# Designing a nanobody against Cmr5

The target is Cmr5 from Pseudomonadota, a protein associated with type III-B CRISPR systems. The sequence used may represent one domain of it.

Target sequence: MSNQTIAQQRAKHALQVVCGAKEYKEKSFCEYKRDEQKKLNSYIANLGPMILMNGLGQAAAFYRSNNNKEHKEVYEALADWLSQPGRPYAGSKDLMNAITSSSAAEYRLAQMEALAYLDWLKKFGKAFLIREEDSAPETAEAIEEGDK

The binder is a nanobody (VHH) of 125 residues, numbered sequentially along the chain and not by an antibody scheme.

Starting design: QVQLQESGGGLVQAGGSLRLSCAASGHTFSIYPVGWFRQAPGKEREFVGAIRWDSGSTSYADSVKDRFTISRDNAKNTVYLEMNNLKPEDTAVYYCAAVVIITDEDGDEEPAVYWGQGTQVTVSS

Modelled complex:
Amino acid sequence: MSNQTIAQQRAKHALQVVCGAKEYKEKSFCEYKRDEQKKLNSYIANLGPMILMNGLGQAAAFYRSNNNKEHKEVYEALADWLSQPGRPYAGSKDLMNAITSSSAAEYRLAQMEALAYLDWLKKFGKAFLIREEDSAPETAEAIEEGDK
Amino acid sequence: QVQLQESGGGLVQAGGSLRLSCAASGHTFSIYPVGWFRQAPGKEREFVGAIRWDSGSTSYADSVKDRFTISRDNAKNTVYLEMNNLKPEDTAVYYCAAVVIITDEDGDEEPAVYWGQGTQVTVSS
């Protein structure tokens, strides 16, 4: 049956963005070039902590204002999710306008939902996209002086 | 390159206090917000709190609100986490993180998050 939880809906949307069947856009992230995938993965991983440290509004503005296309793609994935039916900014055409015109209660809900969604996007990015040389704190156990 | 170094961790009894430091260094270093995160064994890293470098305003996770205080010393380029009334569930490796503006391969400036190596805090009963 079609009774999906919000968590399942988050995961479905994130998977479609990363390597889905074009329901999000004509090109999923895993169809990008290898170096572009590294950037996407890094920017996905950074956005959650940035929201936690600086708030949704400033984090989103950072990604939107950057002329780098990979920042824009991550911004648009988050914006698209938050505008889905039943999400805090349902029907919105522009995330920054929604953020600046919404109530404090809506903003708090959007920030919580953004963090939950980005957790799934990060997991799928790690699973399916080319990653940067990994020095993430959770896996930084050894100096990766290496071969390459 | 930005480097973050945590210090001040250790063993403390429940109800005790501890102050962690996060010192930053780097020639291209530009700190915007600085945050504290922690990771207990077998759990995912969680947010503890942050301070905005420009305004000095702070925010905290609900689990540590009113027990933990974040402050900064601009002259020393250092952020502190003062932890009071510690509980066994506060046991974790504590990491500081900073938002930094770096220049990417294409010459564009972009925000990134840099992490310290962590300092162990153990709260015993």
């Amino acid at each position: 049956m079609s009774n999906q939880t919000i968590a399942q809906q988050r995961a479905k949307h994130a998977l479609q963005v990363v390597c889905g069947a074009k329901e999000y856009k004509e090109k999923s992230f895993c169809e990008y070039k290898r170096d572009e995938q590294k950037k996407l993965n890094s920017y996905i991983a950074n956005l959650g902590p940035m929201i936690l440290m600086n708030g949704l509004g400033q984090a989103a503005a950072f990604y939107r204002s950057n002329n780098n296309k990979e920042h824009k793609e991550v911004y648009e994935a988050l914006a698209d999710w938050l505008s889905q039916p039943g999400r805090p900014y349902a029907g919105s055409k522009d995330l920054m306008n929604a953020i600046t015109s919404s109530s404090a209660a809506e903003y708090r809900l959007a920030q919580m939902e953004a963090l939950a969604y980005l957790d799934w996007l990060k997991k799928f990015g790690k699973a399916f996209l080319i990653r940067e040389e990994d020095s993430a704190p959770e896996t930084a156990e050894a100096i990766e002086e290496g071969d390459k | 390159q930005v480097q973050l170094q945590e210090s001040g961790g250790g063993l403390v009894q429940a109800g005790g206090s501890l102050r962690l430091s996060c010192a930053a260094s780097g020639h291209t270093f530009s700190i915007y917000p600085v945050g504290w995160f922690r990771q207990a064994p077998g759990k995912e890293r969680e947010f503890v709190g942050a301070i905005r470098w420009d305004s000095g305003s702070t925010s905290y996770a609900d689990s540590v609100k009113d027990r933990f205080t974040i402050s900064r010393d601009n002259a020393k380029n250092t952020v502190y986490l003062e932890m009071n009334n510690l509980k066994p569930e506060d046991t974790a490796v504590y990491y500081c993180a900073a938002v930094v503006i770096i220049t990417d391969e294409d010459g564009d400036e972009e925000p990134a998050v840099y992490w310290g190596q962590g300092t162990q805090v153990t709260v015993s009963s």

The site on the target comprises Asn46, Pro49, Met50, Leu52, Met53, Asn54, Gln58, Phe62 and His71 in helices, together with Asn66, Asn67 and Asn68 in a loop.

All structures and binding outcomes here are computational predictions, with no experimental measurement behind them. Each mutant is made from the best design so far and compared with it. At first this is the starting design, which cannot be placed reliably on the target.

## The three CDR loops

R52Q, in CDR2, is expected to give a weaker binder than the start. The replacement trades a positive charge for a neutral amide, but neither design docks convincingly, so contacts cannot explain the loss.

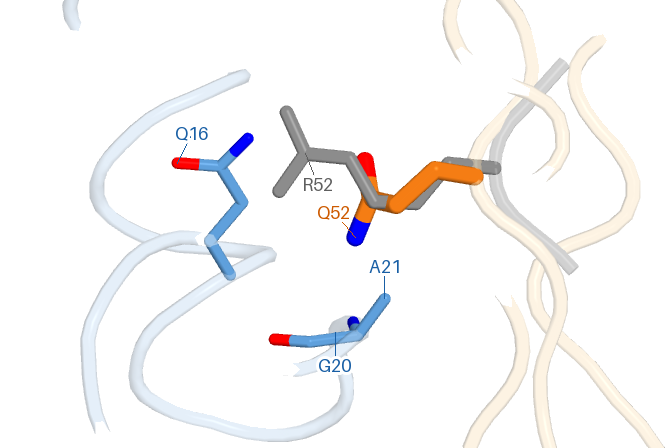
R52Q near target Gln16, Gly20 and Ala21, with the old binder laid onto the new pose; in close-ups the old side chain is gray, the new one orange and target residues blue. Throughout, dashed lines are the polar contacts of just the one model drawn; only those that persist from model to model count as bonds in the text.

The CDR3 mutant D108G + V113N is also expected to bind more weakly. It removes an acid and makes a hydrophobic position polar, while the binding mode remains uncertain.

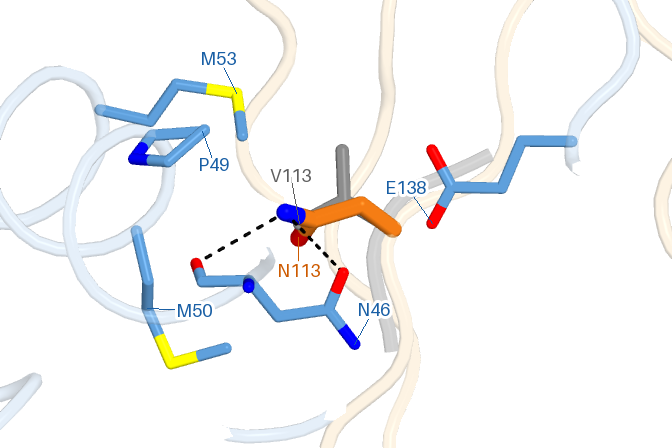
V113N with target Asn46, Pro49, Met50, Met53 and Glu138.

With P33K + P111N, a weaker binder is again expected. CDR1 and CDR3 each lose a proline, which may loosen them, but there is no dependable complex in which to check this.

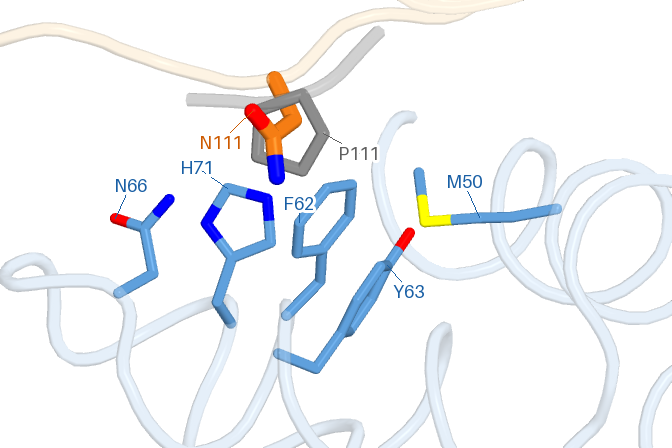
P111N with target Met50, Phe62, Tyr63, Asn66 and His71.

E110A + P111G leaves predicted binding about the same. Trimming these CDR3 side chains produces no settled interface, and the starting design is kept.

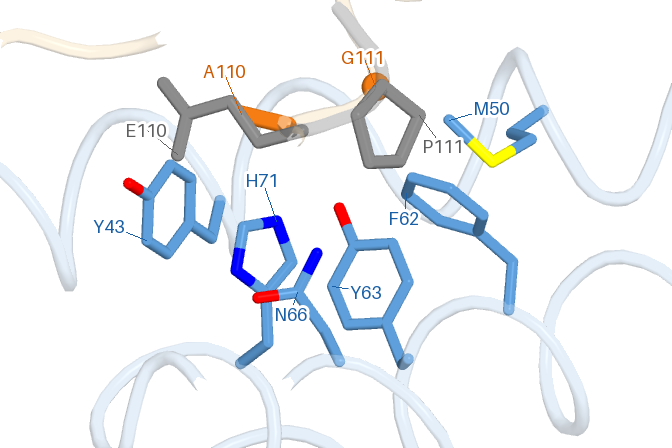
E110A + P111G with target Tyr43, Met50, Phe62, Tyr63, Asn66 and His71.

V34D + E109I is expected to be a weaker binder. Its placement is still unresolved. Position 34 in CDR1 usually faces the nanobody's core, where a charge could be costly, although the replacements are not tested separately.

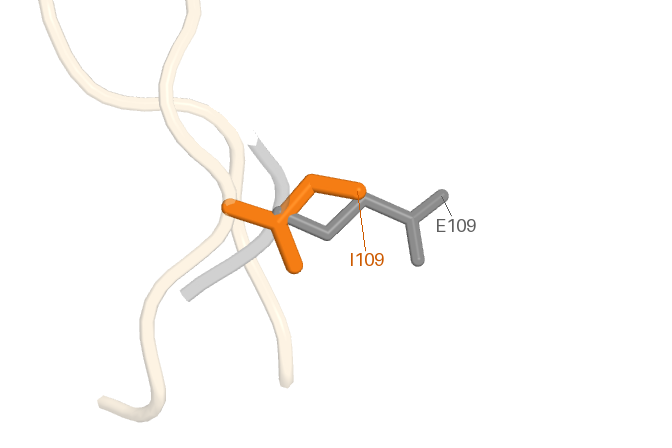
E109I, with no target residue close enough to be drawn.

S30R + E110D is expected to be a far stronger binder and becomes the best design so far. A well-defined complex now appears. Arg30 in CDR1 makes no lasting contact, whereas Asp110 in CDR3 forms a hydrogen bond with target Asn66. Aspartate is one carbon shorter than glutamate and may hold its carboxylate at a better distance from that amide. Neither replacement is tested alone, so the gain belongs to the pair, and both are carried forward.

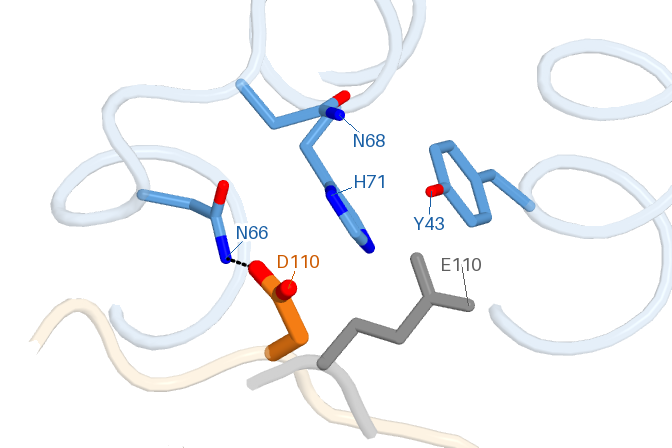
E110D with target Tyr43, Asn66, Asn68 and His71.

## CDR3 near Met50, Phe62 and His71

For V34I + D110F, the expectation is a weaker binder. Ile34 only grazes target Met53, as valine does. Phe110 rests against target His71 but cannot keep the side-chain hydrogen bond to Asn66, and the binder's Tyr32 gains contact with target Phe62. The new packing apparently fails to make up for the lost bond, though V34I may share the cost.

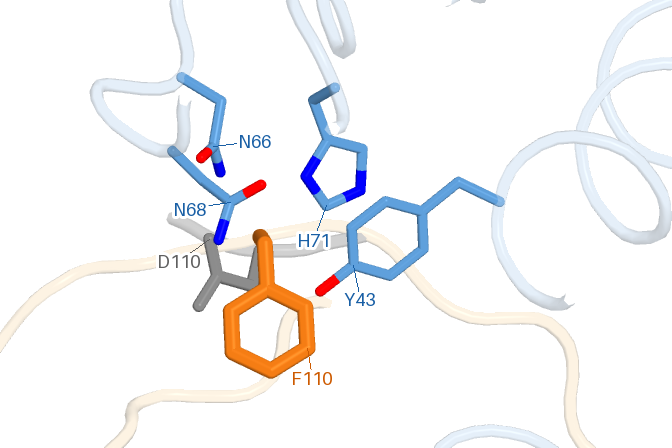
D110F with target Tyr43, Asn66, Asn68 and His71.

P111R is expected to be a far weaker binder. Pro111 nestles among target Met50, Phe62, Tyr63 and His71, and with arginine the complex is no longer reliably predicted. A compact ring that also restrains the loop probably suits this largely nonpolar hollow better than a long, charged chain.

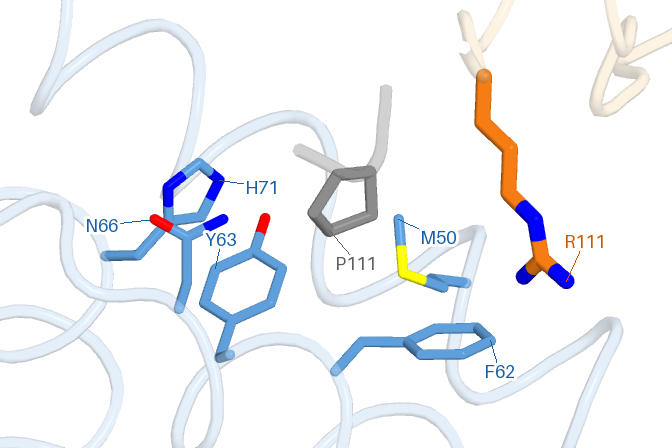
P111R laid onto the earlier design's pose, with target Met50, Phe62, Tyr63, Asn66 and His71.

V99S + P111F likewise yields a much weaker predicted binder, with no dependable docking. Val99 normally lies against target Met50 and Met53, where serine offers less nonpolar surface. Phenylalanine may also be too bulky for the proline's place, and either change could be responsible.

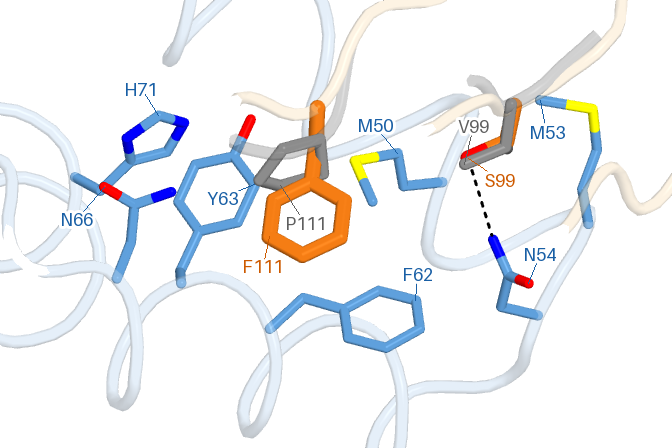
V99S + P111F with target Met50, Met53, Asn54, Phe62, Tyr63, Asn66 and His71.

V99G alone is expected to weaken binding greatly. Glycine removes the side chain that meets both methionines and frees the backbone, and the defined binding mode disappears. Together with the serine mutant, this suggests that position 99 needs hydrophobic bulk.

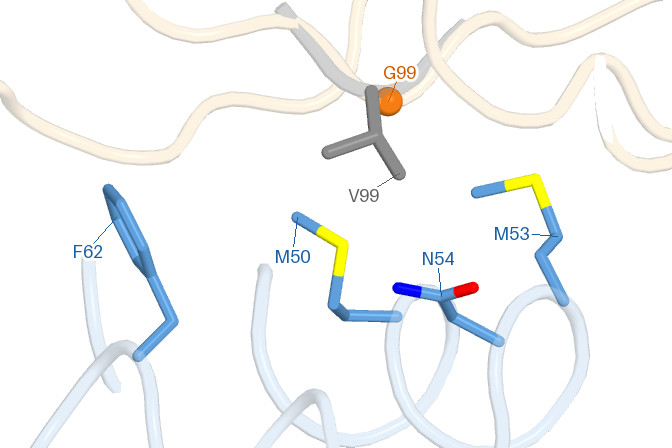
V99G with target Met50, Met53, Asn54 and Phe62.

I101D + A112K is expected to be a weaker binder. Ile101 leans on target Phe62, but aspartate hardly reaches it; Lys112, like alanine, only brushes Asn46 and Met50. The nanobody shifts, so that its Asp106 forms a salt bridge with target Lys39, Asp108 hydrogen-bonds to Asn68, and Asp110 lies against Tyr43. These additions do not compensate, perhaps because an acid is a poor partner for the Phe62 ring.

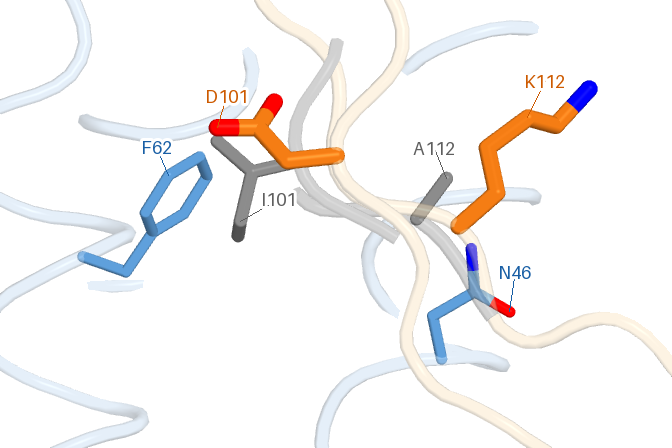
I101D + A112K with target Asn46 and Phe62.

## The surface around Met53 and Asn54

A97L gives a mutant expected to bind far more weakly. Ala97, at the base of CDR3, sits against target Met53, and with leucine no credible complex is found. Both side chains are nonpolar, so crowding is the likely cause.

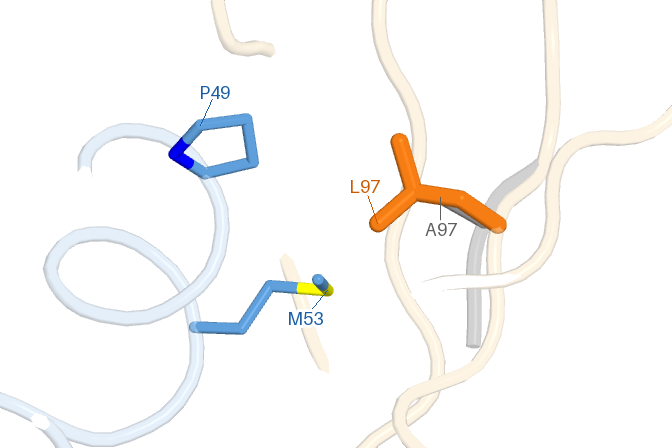
A97L laid onto the earlier design's pose, with target Pro49 and Met53.

A far weaker binder is also expected from P111F + V113Q. It alters both the proline beside target Phe62 and the valine that contacts Asn46 and Met53, and its placement becomes uncertain. Phe111 has now appeared in two such mutants, but never alone, so the polar Gln113 may contribute too.

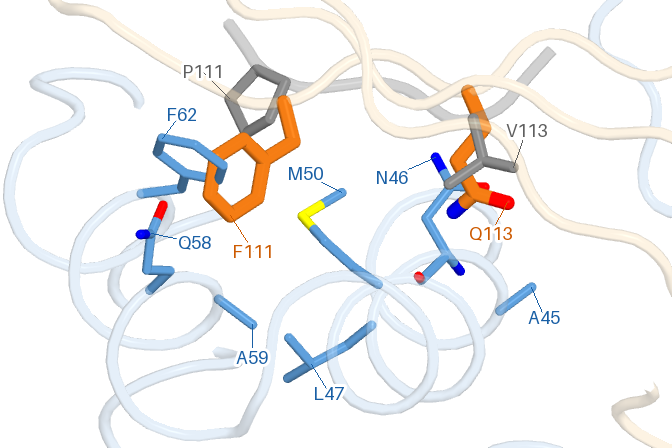
P111F + V113Q laid onto the earlier design's pose, with target Ala45, Asn46, Leu47, Met50, Gln58, Ala59 and Phe62.

P33L + V113W sharply lowers predicted binding. Pro33 lies against target Met53 and Asn54, while Val113 meets Met53 and Asn46. With both enlarged, the nanobody no longer docks convincingly, which suggests limited room at one or both positions.

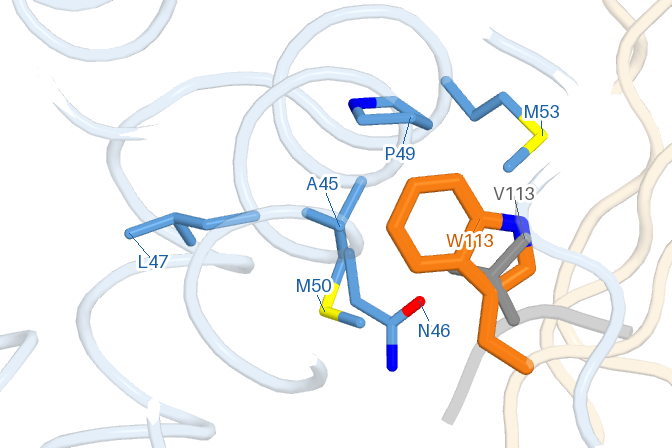
V113W laid onto the earlier design's pose, with target Ala45, Asn46, Leu47, Pro49, Met50 and Met53.

R52D is expected to be a weaker binder. Arg52 hydrogen-bonds to target Asn54, whereas aspartate holds no persistent contact, plausibly because it is too short or carries the opposite charge. The binder's Tyr32 again comes against target Phe62, without offsetting the loss.

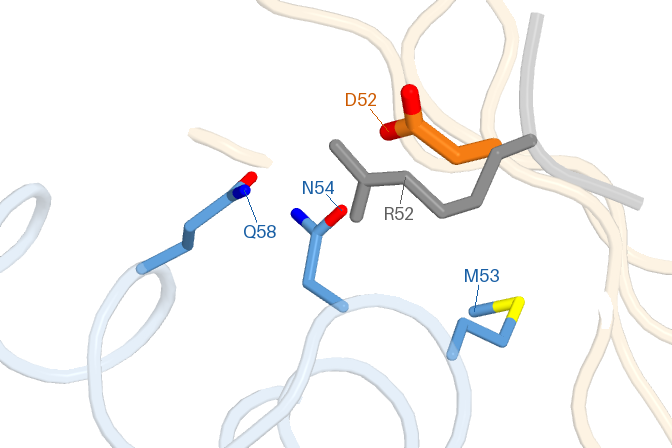
R52D with target Met53, Asn54 and Gln58.

With A97G, too, the expected result is a weaker binder, though the drop is smaller than with leucine. The complex survives, but losing the methyl group leaves only a faint contact with target Met53. Alanine thus appears to fill a small space that glycine leaves empty and leucine overfills.

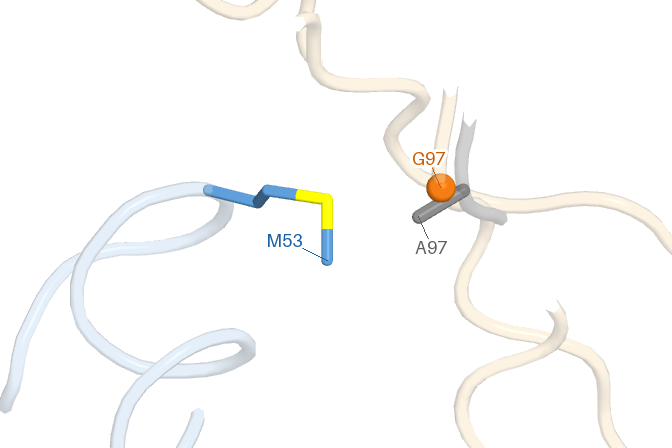
A97G with target Met53.

Y32I + R52Q is expected to be a stronger binder, and both replacements enter the best design so far. The nanobody repositions. Tyr32 has no consistent contact in the parent, but Ile32 settles against target Phe62, a natural nonpolar pairing. Gln52 exchanges arginine's hydrogen bond to Asn54 for one to the backbone of Met53. R52Q alone lowered predicted binding in the starting design, so its value may depend on the surrounding residues, or Ile32 may supply the gain.

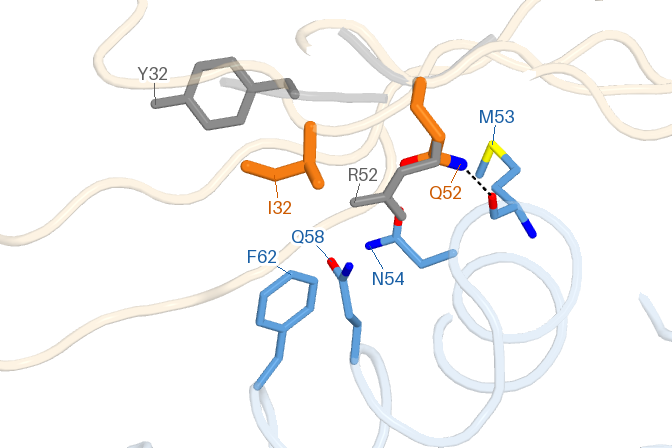
Y32I + R52Q with target Met53, Asn54, Gln58 and Phe62.

P33S is expected to give a stronger binder and is carried forward. Proline's packing against target Met53 and Asn54 gives way to a hydrogen bond from Ser33 to Asn54. The nanobody shifts again, and its Gln52 now bonds to Asn54 as well. A small polar residue seems to suit this amide, consistent with the poorer showing of the mutants containing the larger Lys33 or Leu33.

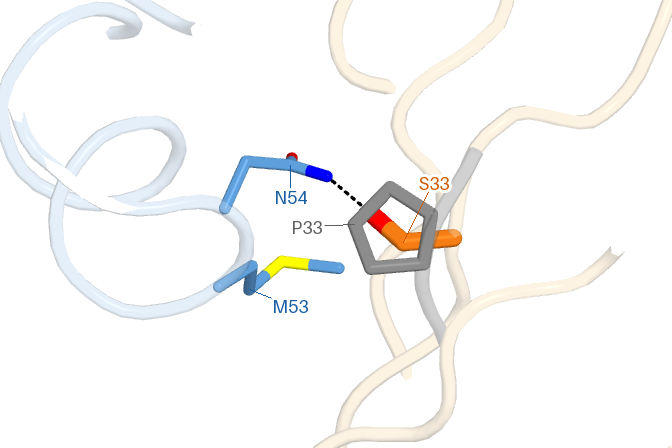
P33S with target Met53 and Asn54.

## The complete interface

The best design overall carries S30R + Y32I + P33S + R52Q + E110D. It has a confidently modelled interface and is expected to be a far stronger binder than the start.

Final design: QVQLQESGGGLVQAGGSLRLSCAASGHTFRIISVGWFRQAPGKEREFVGAIQWDSGSTSYADSVKDRFTISRDNAKNTVYLEMNNLKPEDTAVYYCAAVVIITDEDGDEDPAVYWGQGTQVTVSS

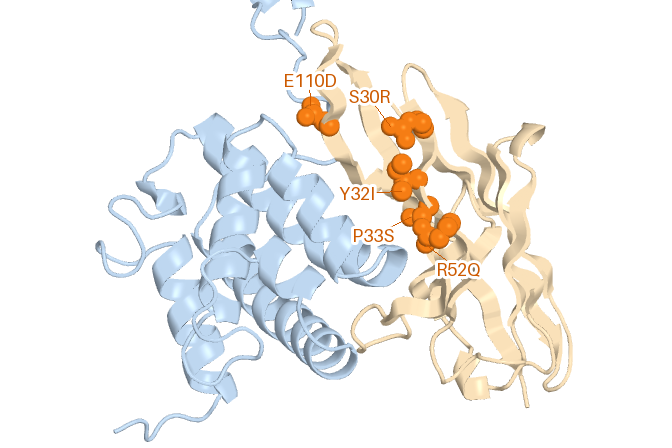
The whole final complex, with the target pale blue, the binder pale orange and the side chains that differ from the start as orange spheres.

The predictions favor a close-fitting nonpolar cover over target Pro49, Met50 and Met53. In CDR3, this means alanine at 97, valine at 99 and probably valine at 113. The binder's framework residues Phe37, Phe47 and Trp115, along with Ala50 in CDR2, complete the cover, although none is varied here. Target Phe62 is best served by the binder's Ile32, Ile101 and compact Pro111.

At the polar edges, the predictions favor hydrogen-bonding side chains of suitable reach: Ser33 and Gln52 for target Asn54, with Gln52 also meeting the Met53 backbone, and Asp110 for target Asn66, supported by the backbone of the binder's Glu109. Arg30 is retained without an evident role in contact.

The predictions argue against leucine or glycine at 97, glycine at 99, arginine at 111 and aspartate at 52. Evidence from paired replacements also cautions against serine at 99, bulky or polar residues at 113, large residues at 33, an acid at 101 and an aromatic ring at 110 or 111.